Designing a minibinder against a bacterial heme oxygenase

The target is a biliverdin-producing heme oxygenase from Pseudomonadota, an enzyme that opens the heme ring. Its site is formed mostly by helices, with a nonpolar patch and many polar and charged side chains.

Target sequence: MTERSMHSADNSVASVVRQLLRDETHAEHVRLNQHPLLRGITRSDYSMAMYRLVLVAYHHFYRVVESAIDRSLSSLTISFSYEPRRKLQWIAEDLEKLGIDPQDSHFFTASPLASLPVLNVGQLVGLLYTVEGSSLGGQVISRHLATHHGLTPANGARFFYGYGERIPEFWREFERFMDTTLIDDEAISCATDSAKKTFAMMESILDGCHAQQAN

Starting binder, 64 residues: MSILKEFIKLAKDEKTSDAELIKFYLDNRDEIMKQLAEKNGISVEELIEKRGDFNILLGIKDYD

Computed backbone of the complex, before any changes:
Amino acid sequence: MTERSMHSADNSVASVVRQLLRDETHAEHVRLNQHPLLRGITRSDYSMAMYRLVLVAYHHFYRVVESAIDRSLSSLTISFSYEPRRKLQWIAEDLEKLGIDPQDSHFFTASPLASLPVLNVGQLVGLLYTVEGSSLGGQVISRHLATHHGLTPANGARFFYGYGERIPEFWREFERFMDTTLIDDEAISCATDSAKKTFAMMESILDGCHAQQAN
Amino acid sequence: MSILKEFIKLAKDEKTSDAELIKFYLDNRDEIMKQLAEKNGISVEELIEKRGDFNILLGIKDYD
């Protein structure tokens, strides 16, 4: 009881901002999770061919997104520490362990790498919301990959392991960043729009990888 | 109280952090999935195909 009471009452303003972002992007998030490459990822019969495509898609996605984050943090003089949150090297390690070149046209030939405009703090937070929100569920995938496919952080599942037991710490830190940053309606509106565009970019990249498999 | 009802109650509690909710889910996943599949009249495999873990977590606050 008392252990669970430490957040909601003390974070009522934060709850409003977080709740608004969640509500406004819910449909896009649900749609992404139903993507053919993702929706079955915790089934025992999920194919390793699909897993490889997911990693290729995420490599393309995070290459674009982390570059945009770096430019935005530098340009906006934001003190948020992204370095311990970097995911591209984890995905690159996984692909190396699996012997996969993410630039191989067999996996992905179209470049949906349209830039995401991250010109203000709202847009930055919205992009980060999508990126950091996905880490909360990665533990489920990580456990499944280890149990059913023998994939661990050491041999191809580092990305989904993510922050591991430090997830509560990293998520709580990000929530504080959102709370102190999204202080007016315009910033919140920019964040919701940016998050929707970020979800759409991820879906588009997954579509590209999925379509290449069908051809 | 069933584990599924406990999960739903936890999810609806304003004091529950997302990290706490995910931990409860991970600790009880197989039973939550089983009970939720039973409630919906489908197999666990069909539930995962139609919803998946992420959308179950995203929508659990809306369950009655």
């Amino acid at each position: 009881m008392t252990e669970r009471s430490m957040h909601s009452a003390d974070n009522s303003v934060a709850s409003v901002v977080r709740q608004l972002l969640r509500d406004e992007t819910h449909a896009e998030h649900v749609r992404l999770n139903q993507h053919p490459l993702l929706r079955g990822i915790t089934r025992s019969d999920y194919s390793m061919a699909m897993y490889r495509l997911v990693l290729v898609a995420y490599h393309h996605f995070y290459r674009v997104v982390e570059s945009a984050i770096d430019r935005s943090l530098s340009s906006l003089t934001i003190s948020f520490s992204y370095e311990p949150r970097r995911k591209l090297q984890w995905i690159a390690e996984d692909l190396e362990k699996l012997g996969i070149d993410p630039q191989d046209s067999h996996f992905f030939t179209a470049s949906p790498l349209a830039s995401l405009p991250v010109l203000n703090v709202g847009q930055l937070v919205g992009l980060l919301y999508t990126v950091e929100g996905s880490s909360l569920g990665g533990q489920v995938i990580s456990r499944h990959l280890a149990t059913h496919h023998g994939l661990t952080p050491a041999n191809g599942a580092r990305f989904f392991y993510g922050y591991g037991e430090r997830i509560p710490e990293f998520w709580r830190e990000f929530e504080r960043f959102m709370d102190t940053t999204l202080i007016d309606d315009e910033a919140i509106s920019c964040a919701t729009d940016s998050a929707k565009k970020t979800f759409a970019m991820m879906e588009s990249i997954l579509d590209g990888c999925h379509a290449q498999q069908a051809n | 109280m069933s584990i599924l009802k406990e999960f739903i109650k936890l999810a609806k509690d304003e004091k529950t952090s997302d990290a706490e909710l995910i931990k409860f889910y991970l600790d009880n996943r197989d039973e939550i999935m089983k009970q939720l599949a039973e409630k919906n009249g489908i197999s666990v495999e069909e539930l995962i195909e139609k919803r998946g873990d992420f959308n179950i977590l995203l929508g659990i606050k809306d369950y009655d």

All structures and binding outcomes here are computed predictions, not measurements.

The binder engages mainly through helices 2 and 4. On helix 2, its I22, Y25 and L26 cover target L136, Q139, V140 and R143. On helix 4, its D53, F54 and L58 meet target T42, I141 and H29, among others. Each trial edits the working design, meaning the best so far, and every edit names a binder residue.

1. E20D and I22V shorten two helix 2 side chains. Binder E20 has no lasting contact, while I22 rests on target L136. The bottom line on this pair is improved predicted binding, so both are kept. D20 still has no steady partner, and V22 only grazes target L136 and V140. Binder R29 gains a hydrogen bond to target H144, and D18 loses a salt bridge to target R18. These contacts do not clearly explain the gain.

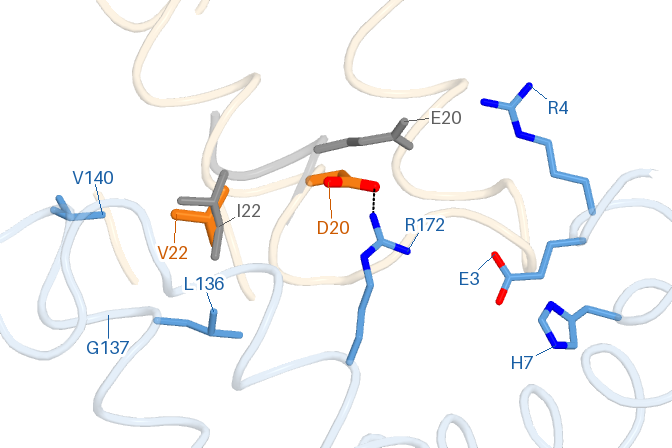
I22V and E20D with target L136, V140 and R172; old side chains are gray, new ones orange and target residues blue. Throughout, dashed lines are the polar contacts of just the one model drawn; the text goes by what most predictions agree on, which may be fewer bonds.

2. L26F, D27T, I48M and N55S span three helices. Binder L26 lies against target Q139 and V140, with a backbone hydrogen bond to R143; the other three only brush the target. Carrying these edits, the binder is predicted to interact far more weakly than the working design, which stays. No reliable pose emerges. Phenylalanine may be too bulky at position 26, but its effect is not isolated.

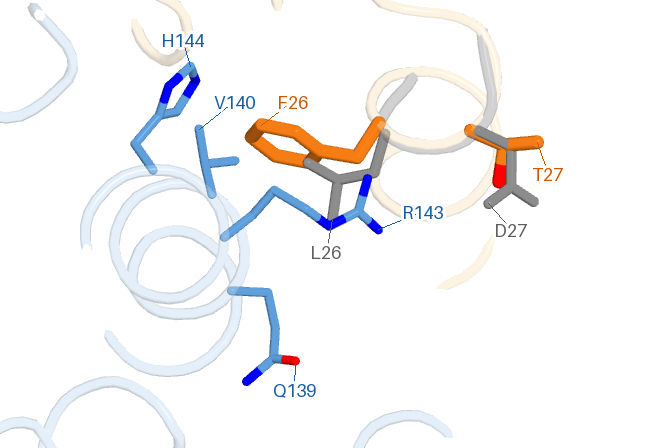
L26F and D27T, overlaid on the earlier pose, with target Q139, V140 and R143.

3. R29E reverses a charge on helix 2, and D62Y adds a ring to helix 4. Binder R29 touches and hydrogen-bonds to target H144, while D62 has no steady partner. This variant is a stronger predicted binder and becomes the working design. E29 keeps the hydrogen bond and adds a salt bridge to target R143. Y62 lies against target D23 and H26, hydrogen-bonding to D23. Either the charge pairing or the newly covered surface could account for the gain.

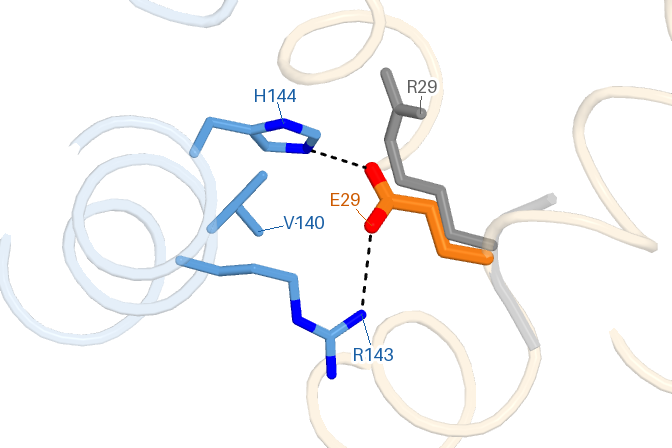
R29E with target V140, R143 and H144.

4. The edits are L26V, E29H, E49R and D53N. Binder L26 covers target Q139, V140 and R143, and E29 pairs with target R143 and H144. E49 has a backbone hydrogen bond with target R39, and D53 hydrogen-bonds to target T42 and H144. Predicted affinity falls sharply, and the edits are dropped. The model cannot place this variant with confidence. Removing three acidic groups and adding an arginine plausibly suits this arginine-rich surface poorly.

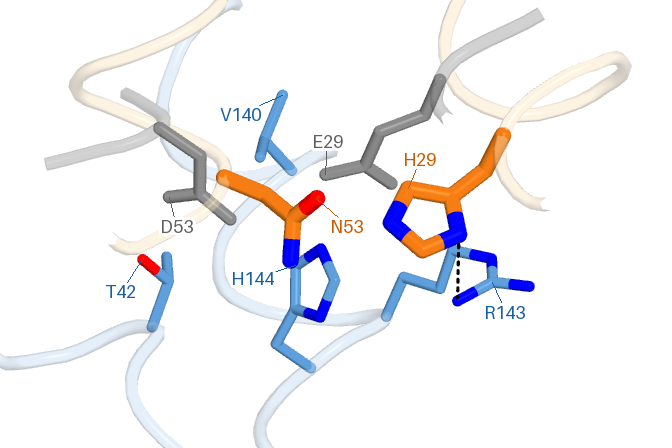
D53N and E29H with target T42, R143 and H144.

5. A19M and K61W enlarge side chains on helices 2 and 4. Binder A19 sits against target P168 and W171, and K61 lies near the like-charged target R22. The result is much poorer predicted binding, so neither is kept. There is no dependable pose to inspect. Methionine may overfill the space alanine occupies, though the tryptophan could also be responsible.

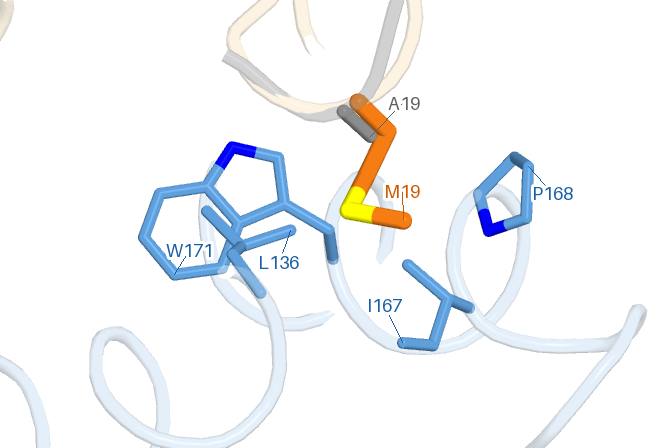
A19M, overlaid on the earlier pose, with target L136, P168 and W171.

6. D18I removes a charge and L58R adds one. Binder D18 forms a salt bridge with target R22 and leans on W171, while binder L58 rests on target H29. With these edits, the modelled interaction is far weaker than that of the working design, which stands. I18 touches target L136 and W171, and binder R58 hydrogen-bonds to target H29. However, the pose shifts, parting binder A19 from target W171 and binder L26 from target Q139. The new contacts probably cannot repay those losses and the missing salt bridge.

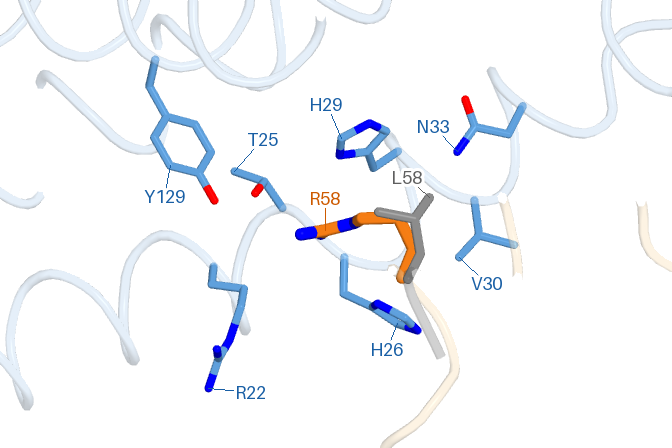
L58R with target H26, H29, V30 and N33.

7. E49A and L58D remove an acid from helix 3 and add one to helix 4. Binder E49 has its backbone hydrogen bond with target R39, and L58 contacts target H29. The variant is a weaker predicted binder and is set aside. A49 only skims target R39. D58 touches target H26 and hydrogen-bonds to H29, but binder N55 loses its hydrogen bond to target N33. Partly burying a charge at position 58 may cost more than the new bond returns.

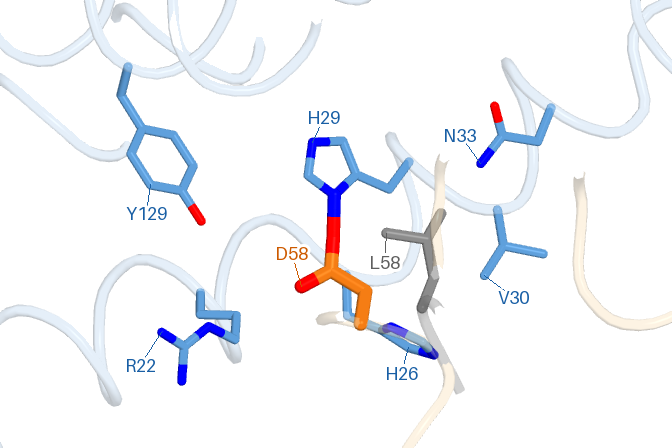
L58D with target H26, H29 and N33.

8. I48K and N55E introduce opposite charges. Binder I48 grazes target R43, while N55 lies on target V30 and hydrogen-bonds to N33. Predicted affinity increases, and both edits join the working design. K48 remains marginal, whereas E55 trades the asparagine's contacts for a hydrogen bond to target Q34. Glutamate's longer reach may help, as may replacing a largely unused hydrophobic side chain at position 48.

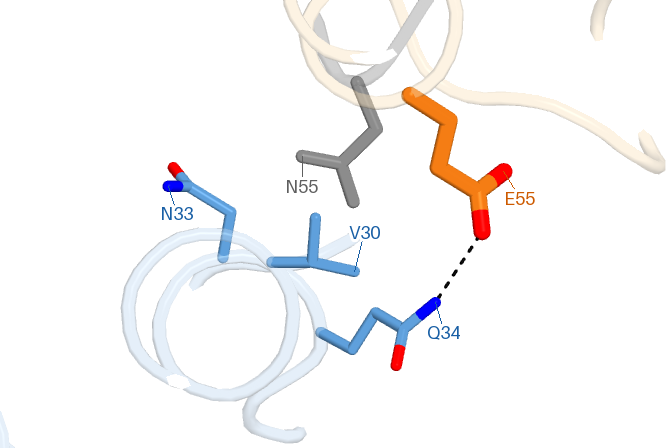
N55E with target V30, N33 and Q34.

9. Y25V and D53H alter two residues that rest on target V140; D53 also hydrogen-bonds to target T42. Predicted binding is much poorer, and the pair is discarded. H53 keeps the bond to target T42, but neither new residue sits firmly on V140. Binder F54 also loses target I141, and E55 loses its bond to target Q34. Looser packing across the nonpolar patch is a likely cause.

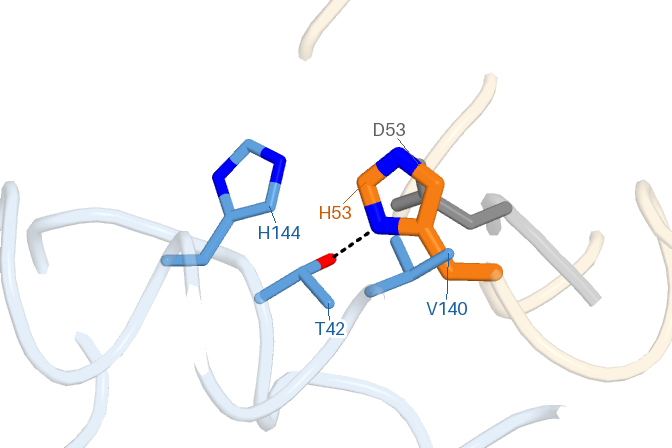
D53H with target T42, V140 and H144.

10. D18Q and A19I change neighbors that both touch target W171, with D18 also bridging to target R22. Carrying them, the binder is expected to interact far more weakly, so the working design is unchanged. Its placement on the target is uncertain. Glutamine cannot form the salt bridge, and isoleucine may crowd target W171. Both readings fit trials 5 and 6, though neither is tested alone.

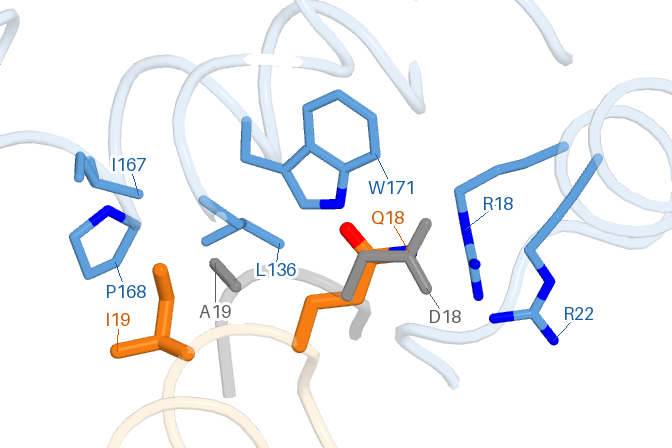
D18Q and A19I with target R22, P168 and W171.

11. F54L is a lone edit on helix 4, where the ring sits among target N33, G137, V140 and I141. This variant is a stronger predicted binder and is carried forward. L54 keeps all those partners. Farther away, binder E14 now touches target Q19, and D20 forms a salt bridge with target R172. The gain belongs to this edit, perhaps because the smaller leucine fills the same hollow while letting the binder settle better.

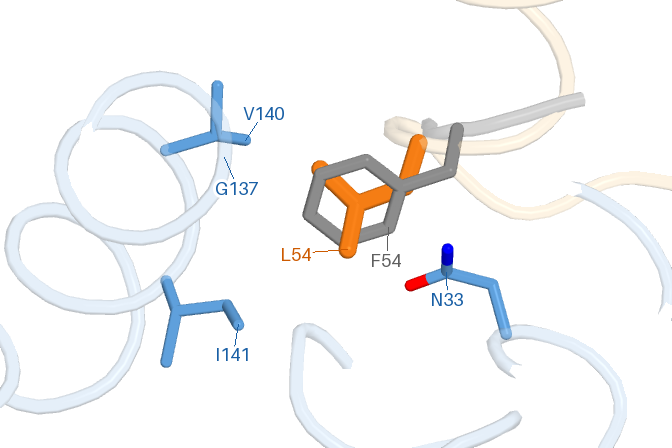
F54L with target N33, G137, V140 and I141.

12. E14P changes a loop residue lying on target Q19, and L58S shortens one covering target H29 and V30. Computed affinity decreases relative to the working design, and both edits are dropped. P14 and S58 make only glancing contacts, so lost packing at either position could explain the decline.

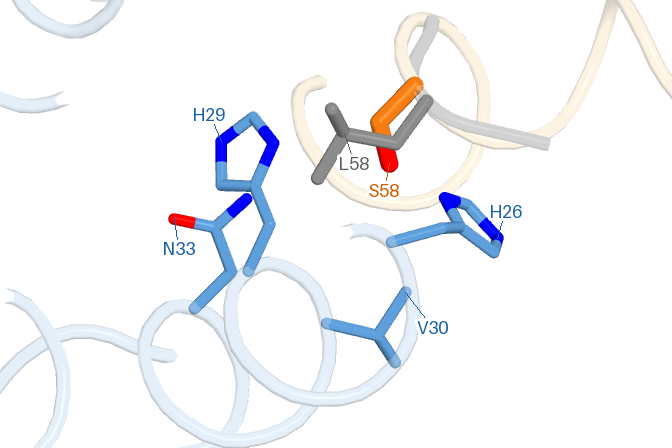
L58S with target H26, H29, V30 and N33.

13. The edits are D27E, D53S, L54S and L58M. Binder D27 brushes target R143, and D53 hydrogen-bonds to target T42 and H144. L54 fills the hollow by target I141, and L58 covers target H29 and V30. The bottom line is much poorer predicted binding, and none is kept. E27 stays peripheral, and M58 extends its packing to target N33. However, S53 loses the hydrogen bonds and S54 scarcely reaches the hollow, making the serines the likelier causes.

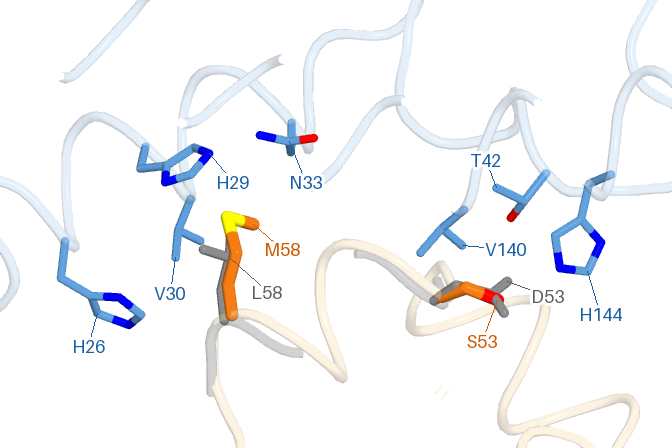
L58M and D53S with target H29, V30, N33 and T42.

14. E29Q and L58Q place glutamines on helices 2 and 4. Binder E29 bridges to target R143 and hydrogen-bonds to H144, while binder L58 lies on target H29 and V30. The modelled interaction is far weaker than that of the working design, which is retained. Q29 has only a hydrogen bond to target R143. Q58 keeps target V30 and bonds to N33, but leaves H29. Neutral hydrogen bonds seem a poor exchange here for charge pairing and nonpolar packing.

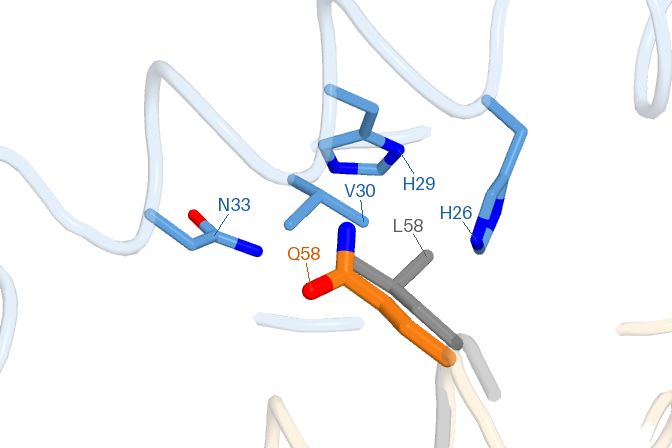
L58Q with target H29, V30 and N33.

15. The edits are E49K, G52S, G59N and K61P. Binder E49 grazes target R43, loop residue G52 has no steady partner, and G59 skims target H26. K61 touches target Q19 and sits near the positive R22. The variant is a stronger predicted binder and becomes the working design. N59 hydrogen-bonds to target H26 and P61 rests on target R22, while binder K49 and S52 touch only lightly. The new bond and relief of charge repulsion are plausible contributors, although binder D20 loses its bridge to target R172.

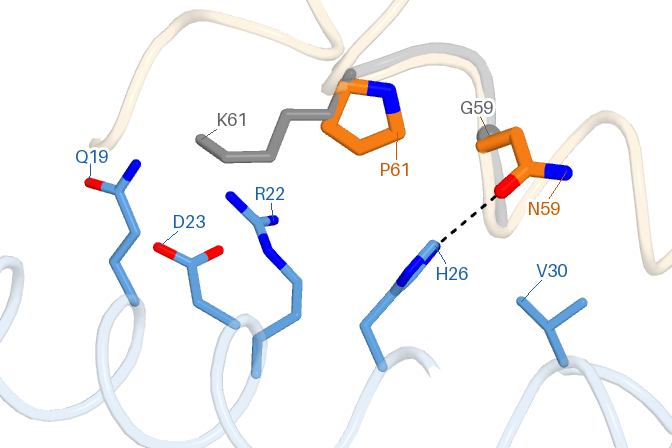
K61P and G59N with target Q19, R22 and H26.

16. V22I, E29R and L54F restore starting residues, and Y62N removes a ring. Binder V22 lightly touches target L136, Q139 and V140, and E29 bonds to target H144. L54 occupies its hollow, and Y62 lies on target D23 and H26. Predicted affinity drops steeply, and the edits are rejected. No trustworthy pose is available, but the result fits the undoing of changes from trials 1, 3 and 11.

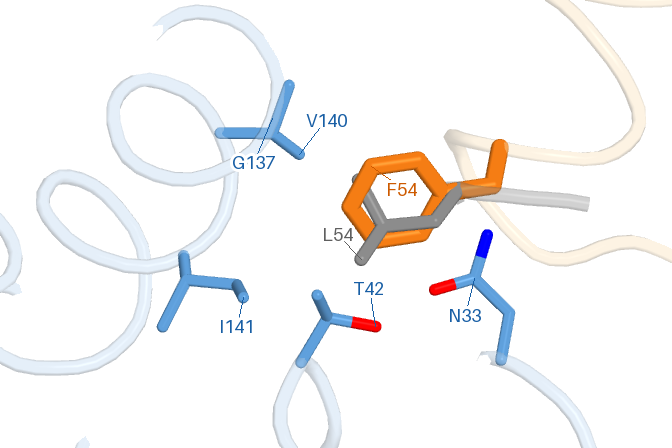
L54F with target N33, G137, V140 and I141.

The best design overall comes from trial 15 and carries E20D, I22V, R29E, I48K, E49K, G52S, F54L, N55E, G59N, K61P and D62Y. It is predicted to bind far better than the start, with a confidently modelled interface.

Final sequence: MSILKEFIKLAKDEKTSDADLVKFYLDNEDEIMKQLAEKNGISVEELKKKRSDLEILLNIPYYD

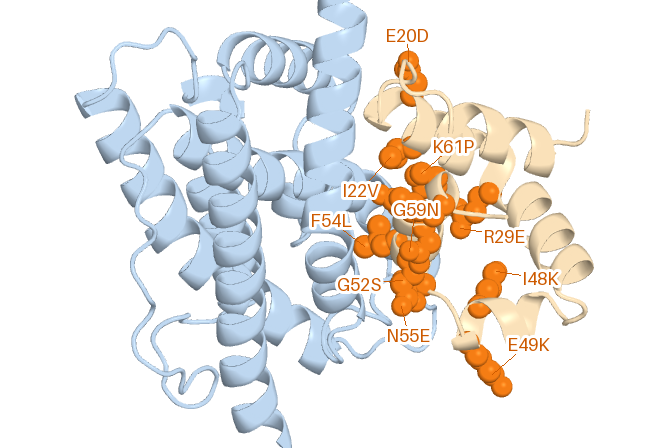
The whole final complex, with the target pale blue, the binder pale orange and side chains that differ from the start as orange spheres.

The predictions favor a binder that covers this target's nonpolar surfaces with medium-sized aliphatic side chains: L26 on target Q139 and V140, L54 by target G137 and I141, and L58 on target H29 and V30. Only the preference for leucine over phenylalanine at position 54 is isolated; the rest is inferred from grouped edits.

Around those leucines, the predictions favor acids at binder positions 18, 29, 53 and 55, facing target R22, the R143 and H144 pair, T42 and Q34 respectively. They also favor a small A19 against target W171, an uncharged P61 by target R22, and binder N59 and Y62 hydrogen-bonding to target H26 and D23. They argue against added bulk at binder position 19, removing the acids at 18, 29 or 53, and polar or charged side chains at 54 or 58, even where a new hydrogen bond forms.